Designing a minibinder for a Rhizobium GNAT family N-acetyltransferase

The target was a GNAT family N-acetyltransferase from an unclassified Rhizobium, possibly a single domain of the protein.

Target sequence: MWSRLGDLRRANAADIEEIMDIERQPDYDRLVGRWTRIEHERNLARPGYVYLVHDDAEGRPVAFFALSGLGNHDGDAMMNRMILRHPGRGLGSRLLPRVMRLVFEGFGARKFWLRVAPYNERAIRLYRHCGFQDEKLLPKAGRRPDGEQIDLLLMSIDWEAWDEQENAATS

Starting binder, 69 residues in three helices: SKASEIREQLVLDRFKALVKAAEEGAPEEEYEKARANHRAAQREFFKKNGGSPSKEAMVKLIKLAFGEN

Predicted structure:
Amino acid sequence: MWSRLGDLRRANAADIEEIMDIERQPDYDRLVGRWTRIEHERNLARPGYVYLVHDDAEGRPVAFFALSGLGNHDGDAMMNRMILRHPGRGLGSRLLPRVMRLVFEGFGARKFWLRVAPYNERAIRLYRHCGFQDEKLLPKAGRRPDGEQIDLLLMSIDWEAWDEQENAATS
Amino acid sequence: SKASEIREQLVLDRFKALVKAAEEGAPEEEYEKARANHRAAQREFFKKNGGSPSKEAMVKLIKLAFGEN
Repeated sequence: MWSRLGDLRRANAADIEEIMDIERQPDYDRLVGRWTRIEHERNLARPGYVYLVHDDAEGRPVAFFALSGLGNHDGDAMMNRMILRHPGRGLGSRLLPRVMRLVFEGFGARKFWLRVAPYNERAIRLYRHCGFQDEKLLPKAGRRPDGEQIDLLLMSIDWEAWDEQENAATS
Repeated sequence: SKASEIREQLVLDRFKALVKAAEEGAPEEEYEKARANHRAAQREFFKKNGGSPSKEAMVKLIKLAFGEN
């Protein structure tokens, strides 16, 4: 892997069942939407969509990231999903910087966006720690698995801010 | 413009060199130099072009990042 720190591999259709299993954990009942198999298959086939998976020592997927190279507005890249089989164990803190490196170096992105439920305090704390900044609240932009509409917080980090963090980390 | 295209091509070329260094198992010093060279090209591109790489360039970068043809 060109990053030499890569614990991440590109997912394929064979990973969809395990990804869906992680999405449907009780931990995520109120936090993320649930894509159908057809939606995952469509995403995997779409140019500019990148699925990343981290496997445990037994080769089983335990983290999933859905990235698009062109966001839905002025951003260049969007993280549409970040889910972990075992949240709260530091895996997100270890993997997200590697995903950001792929996005900024591998994709060549100018800006990296995400949307997150405002009550997902653990995720927001992680994103802020990685340098994402709050942009604005998007009213009724999301939908939970039970069908309830929710506001989403839009967050972002640009290449310059990321580059500055990388320079500080390696000095 | 020609200058803009040259800066974009330099980003691609420097990323190819970084990928090659990684695939060949280059010593850490050589690898980190390739990484720094690539990021310097990115910095100049964003500063001078003021925008994102072309869609064509992004597709090429993604393919290089995953070792795809």

The target site combined the N-terminal stretch around W2, R4 and R10, strand residue V50, the L70–G75 loop, the helix and loop spanning R101–R110, and a helical face from W159 to N167. All structures and binding outcomes here were computed predictions, not laboratory measurements. Each mutant was made from the best design so far and compared with it, and every swap was in the binder.

1. The first mutant combined Y31→S, R43→H and A65→F. In helix 2, Y31 had hydrogen-bonded to target R101 and the backbone of W2 and S3, while R43 had lain against target W159 and paired with D163. A65, in helix 3, had touched target W2 and G106. The mutant underperformed badly in silico. It could not be placed reliably on the target, so there were no contacts to show which swap was responsible.

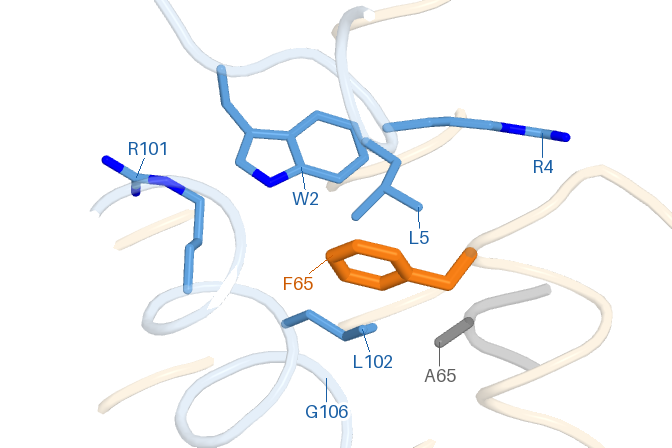
A65→F near target W2, L102 and G106, with the old side chain gray, the new one orange and target residues blue. Throughout, dashed lines are the polar contacts of just the one model drawn; some don't hold up in repeat predictions, and the text doesn't count them.

2. Next came P27→L, R39→Y and K55→H. Loop residue P27 had grazed target R4, and K55 in helix 3 had lacked a steady partner. R39, in helix 2, had reached target E105, D163, E166 and N167. These swaps were predicted to weaken binding greatly, and the binder's position became uncertain. Removing a positive charge from this acidic patch was a plausible cause.

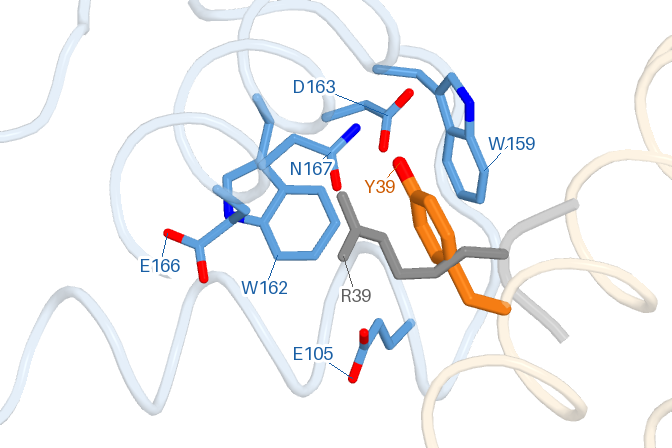
R39→Y with target E105, D163, E166 and N167.

3. F15→W, F46→Y and A65→Y enlarged a side chain in each helix. F15 and A65 had both touched target W2 and G106, and F46 had rested on target R110 and W159. The result was a far poorer predicted binder. Y46 added hydrogen bonds to the target backbone at G108 and A109, but W15 and Y65 both lost target W2, and binder Y31 lost its bond to target R101. The extra bulk may have disturbed the fit around W2.

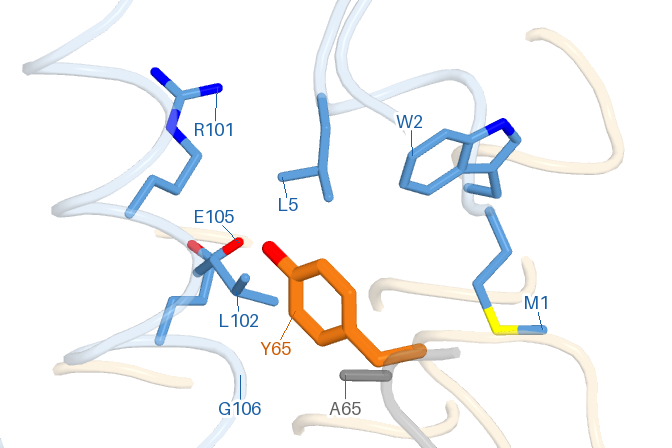
A65→Y with target W2, L5, L102 and G106.

4. This mutant carried A22→W, H38→Y and R43→F. A22, in helix 1, had touched target W2, H38 in helix 2 had touched target E105, and R43 had formed a salt bridge with target D163. The combination was computed to be highly unfavorable, and no trustworthy complex emerged. Crowding or the loss of that salt bridge could have contributed.

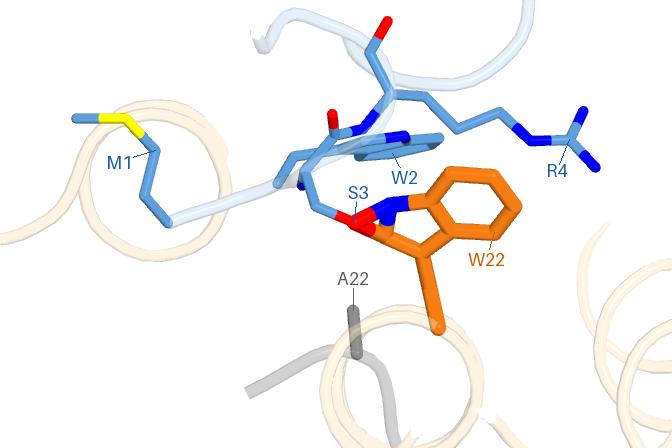
A22→W beside target M1, W2, S3 and R4.

5. R39→T, Q42→T and F66→M were tried together. R39 had engaged the target's acidic patch, and Q42 in helix 2 had hydrogen-bonded to target W159 and the F104 backbone. F66, in helix 3, had nestled among target R10, V50, L52, L102 and F107. Binding was predicted to weaken sharply. The binder shifted, both threonines made only glancing contact, and M66 lay against target L5, L8 and L52. Threonine was probably too short to replace either long polar side chain.

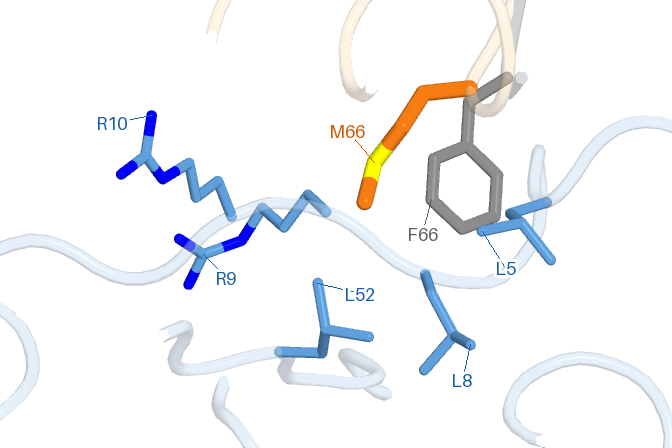
F66→M with target L5, L8, R10 and L52, the earlier binder superimposed on the mutant's pose.

6. The swaps here were S52→P, in the loop before helix 3, and M58→R and L64→I within that helix. Neither S52 nor L64 had held a steady contact, and M58 had only brushed target L70 and F107. This mutant outperformed the starting design in silico and became the best design so far, carrying all three swaps forward. P52 met target R110, R58 hydrogen-bonded to the target's N72 backbone and touched G75, and I64 stayed clear of the target. Arginine suits exposed backbone carbonyls and proline can stiffen a loop, so either may have helped.

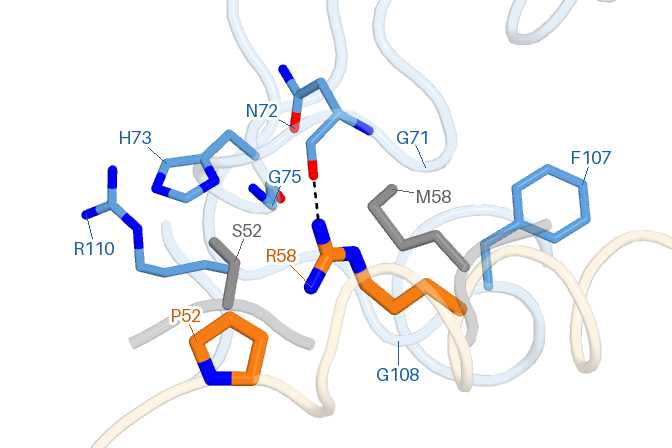
M58→R and S52→P with target N72, G75 and R110.

7. Y31→E, R39→Q and L61→F followed. Y31 had touched target R4 and bonded to R101, R39 had paired with target D163 and touched E105 and W162, and L61 in helix 3 had leaned on target F107. The mutant was a much poorer predicted binder. E31 formed a salt bridge with target R4 but lost R101, Q39 kept just a hydrogen bond to target D163, and F61 touched target G106 and F107. The new ion pair apparently could not offset the losses along helix 2.

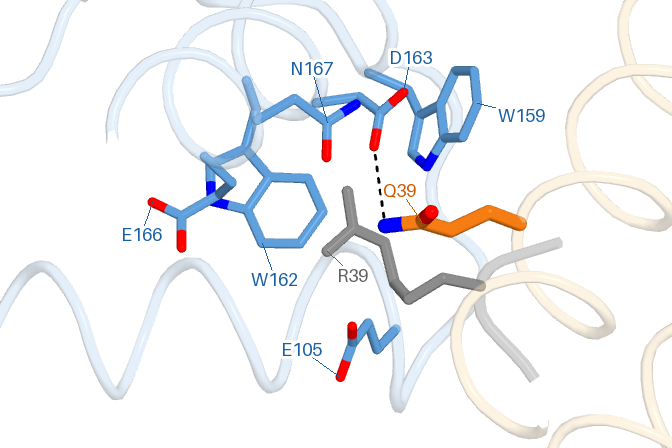
R39→Q with target E105, W162 and D163.

8. This mutant joined A22→M, Q42→L and F46→Y. A22 had touched target W2, Q42 had bonded to the target backbone at F104 and E105, and both Q42 and F46 had lain against target W159. The set was computed to be unfavorable. M22 moved to target R4 and Y46 bonded to the target's A109 backbone, while L42 made only faint contact. Leucine's side chain cannot form hydrogen bonds, which may explain part of the decline.

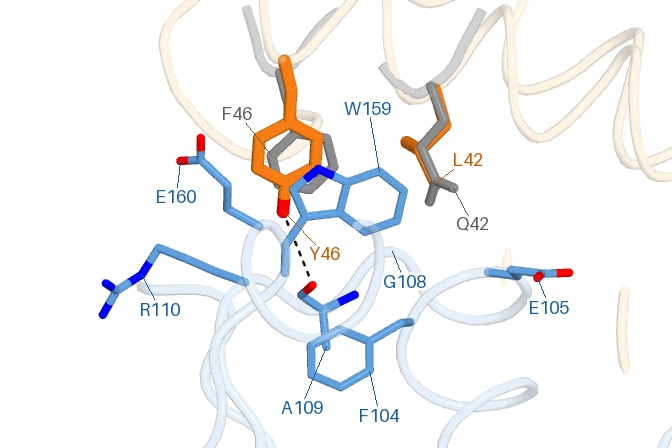
F46→Y and Q42→L with target F104, E105, A109 and W159.

9. Y31→R, R35→K and K55→R each put in a basic side chain. Y31 had contacted target R4 and R101, and K55 had touched target G71. R35, in helix 2, had formed salt bridges with target E105 and E166 despite lying near the positive R101. The mutant underperformed by a wide margin in silico. R55 bonded to the target's G71 backbone, but R31 found no steady partner and K35 lost the salt bridges. The target's arginines may have repelled R31, and lysine may have lacked arginine's reach.

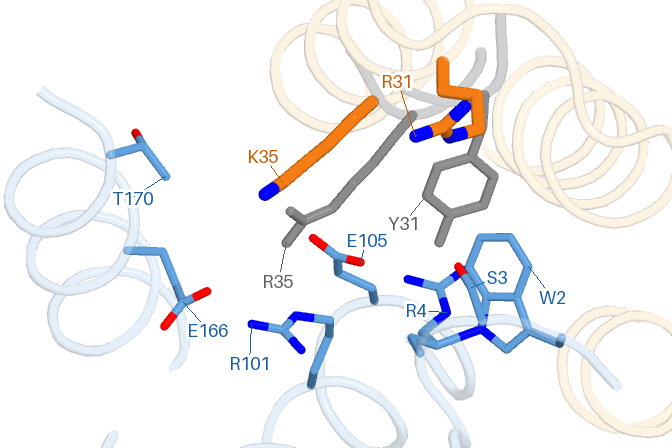
R35→K and Y31→R with target R4, R101, E105 and E166.

10. R58→D alone reversed the charge of the residue that had bonded to the target's N72 backbone and touched G75. It was predicted to weaken binding severely. D58 bonded to the target's G71 backbone instead, and helix 2 lost some contact with target E105 and D163. A short, acidic side chain probably suited this carbonyl-lined loop poorly, particularly with target D74 in it.

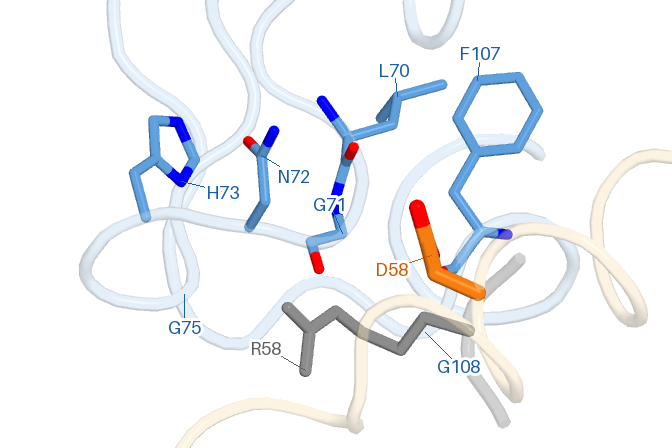
R58→D with target G71, N72, H73 and G75.

11. Y31→F, R35→K and Q42→L all lay in helix 2. Y31 had bonded to target R101, R35 had paired with target E105 and E166, and Q42 had bonded to the target's F104 and E105 backbone. Together they gave a poorer predicted binder. F31 touched target L5 and L42 settled against target E105, G108 and W159, while K35 remained near target R101 without its salt bridges. Nonpolar contact seemed an inadequate substitute for the lost polar interactions.

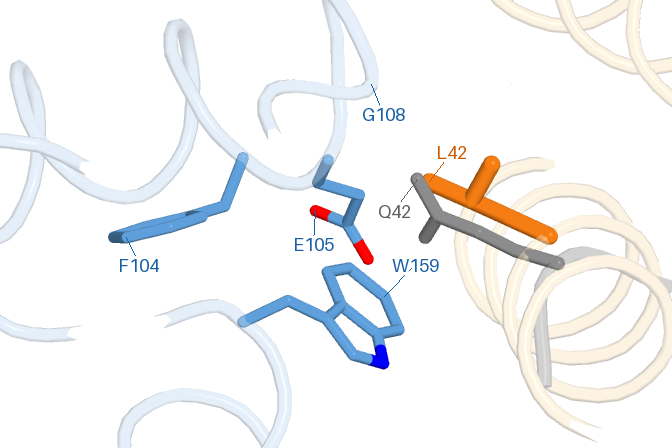
Q42→L with target F104, E105, G108 and W159.

12. A21→V enlarged a helix 1 residue that had only skimmed target R4. Predicted binding was essentially unchanged, and the swap was not kept. Valine was just as marginal a contact, suggesting that the position lay at the edge of the interface.

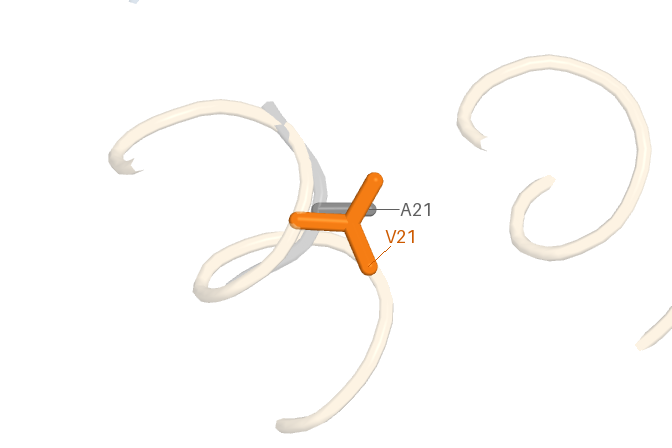
A21→V, with no target residue near enough to be drawn.

13. F66→H changed the ring that had sat against target R10, V50, L52 and F107. This single swap was computed to be strongly unfavorable. H66 touched target W2 and R10 but left V50, L52 and F107. Histidine was probably too polar for that hydrophobic patch.

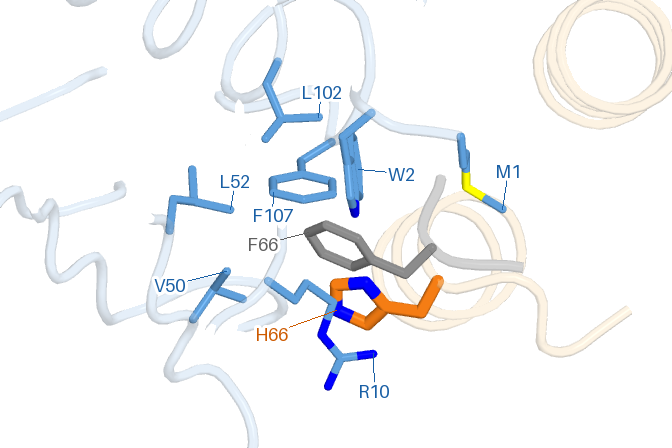
F66→H with target W2, R10, V50, L52 and F107.

14. R39→V replaced the arginine that had paired with target D163 and touched E105 and W162. The mutant underperformed heavily in silico. V39 retained only target E105, which binder R35 and H38 no longer pressed against. Since this swap stood alone, it showed that position 39 mattered, probably for both length and charge, consistent with the earlier tyrosine, threonine and glutamine mutants.

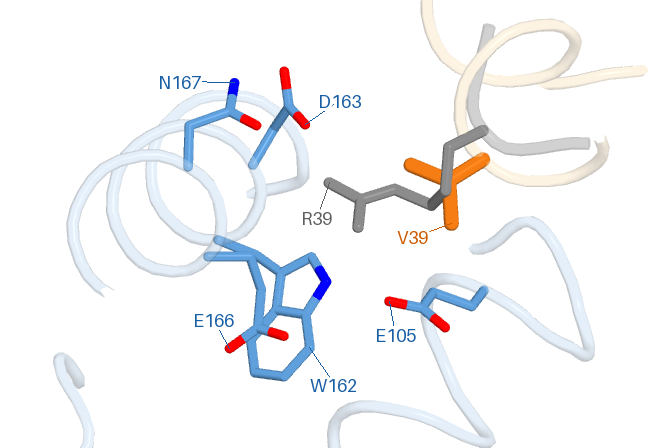
R39→V with target E105, W162 and D163.

15. E23→Q neutralized a helix 1 residue that had made fleeting contact with target M1. The mutant performed about equally in silico, so E23 stayed. Q23 had no steady partner, and the charge here appeared to matter little.

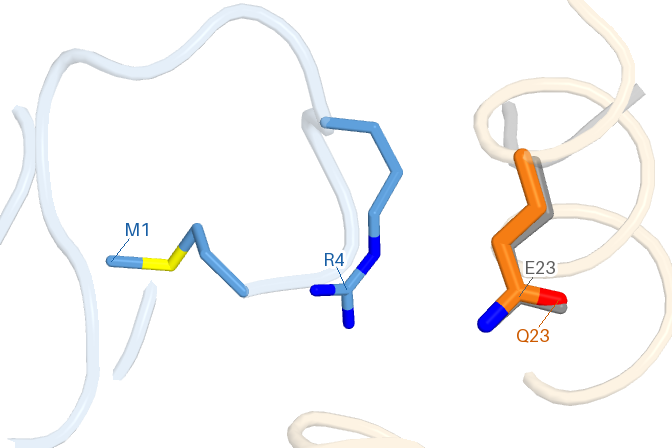
E23→Q near target M1 and R4.

16. F66→L put an aliphatic side chain where the ring had contacted target R10, V50, L52 and F107. It was predicted to strengthen binding and was kept. L66 retained target R10, V50 and F107 while giving up L52. The contacts alone did not explain the gain, though leucine may have fitted more comfortably while preserving the hydrophobic character that histidine lacked.

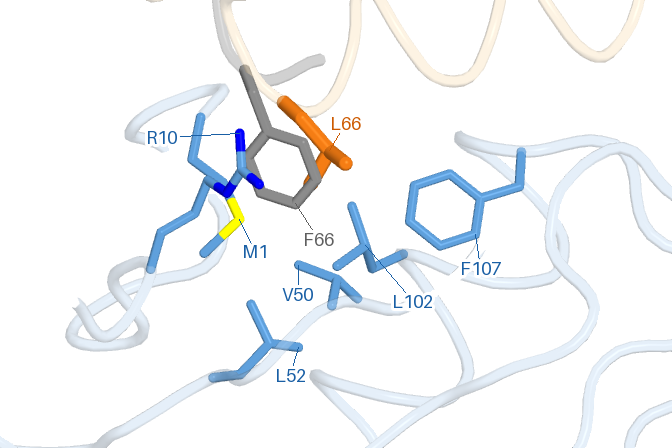
F66→L with target R10, V50, L52 and F107.

The best design overall was mutant 16, which carried S52→P, M58→R, L64→I and F66→L. It was a better predicted binder than the starting design, and its interface was modelled with confidence.

Final sequence: SKASEIREQLVLDRFKALVKAAEEGAPEEEYEKARANHRAAQREFFKKNGGPPSKEARVKLIKIALGEN

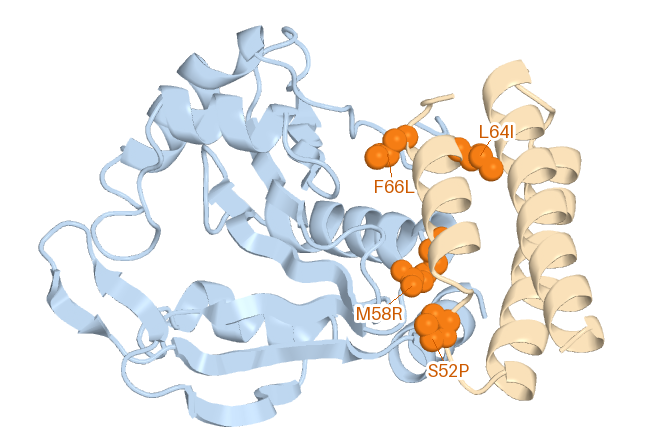
The final complex, with the target pale blue, the binder pale orange and side chains that differ from the start as orange spheres.

The predictions favored a binder with long, charged or polar side chains along helix 2. Binder R35, R39 and R43 served the target's acidic E105, D163 and E166, with the clearest evidence for R39. Binder Y31 bonded to target R101, and Q42 to the target backbone at F104 and E105. Every mutant that replaced either fared worse, though always alongside other swaps. Binder R58 suited the target's N72–G75 loop, with P52 beside target R110.

Elsewhere the predictions favored hydrophobic side chains of suitable size: binder F15, L18 and V19 around target W2, F46 on target W159, and L61, I62, A65 and L66 around target F107. At position 66, leucine was preferred to phenylalanine. The clearest things to avoid were a short, uncharged residue at 39, an acid at 58 and a polar ring at 66. Larger aromatics at 15, 22 or 65 were also suspect, although none was tested alone.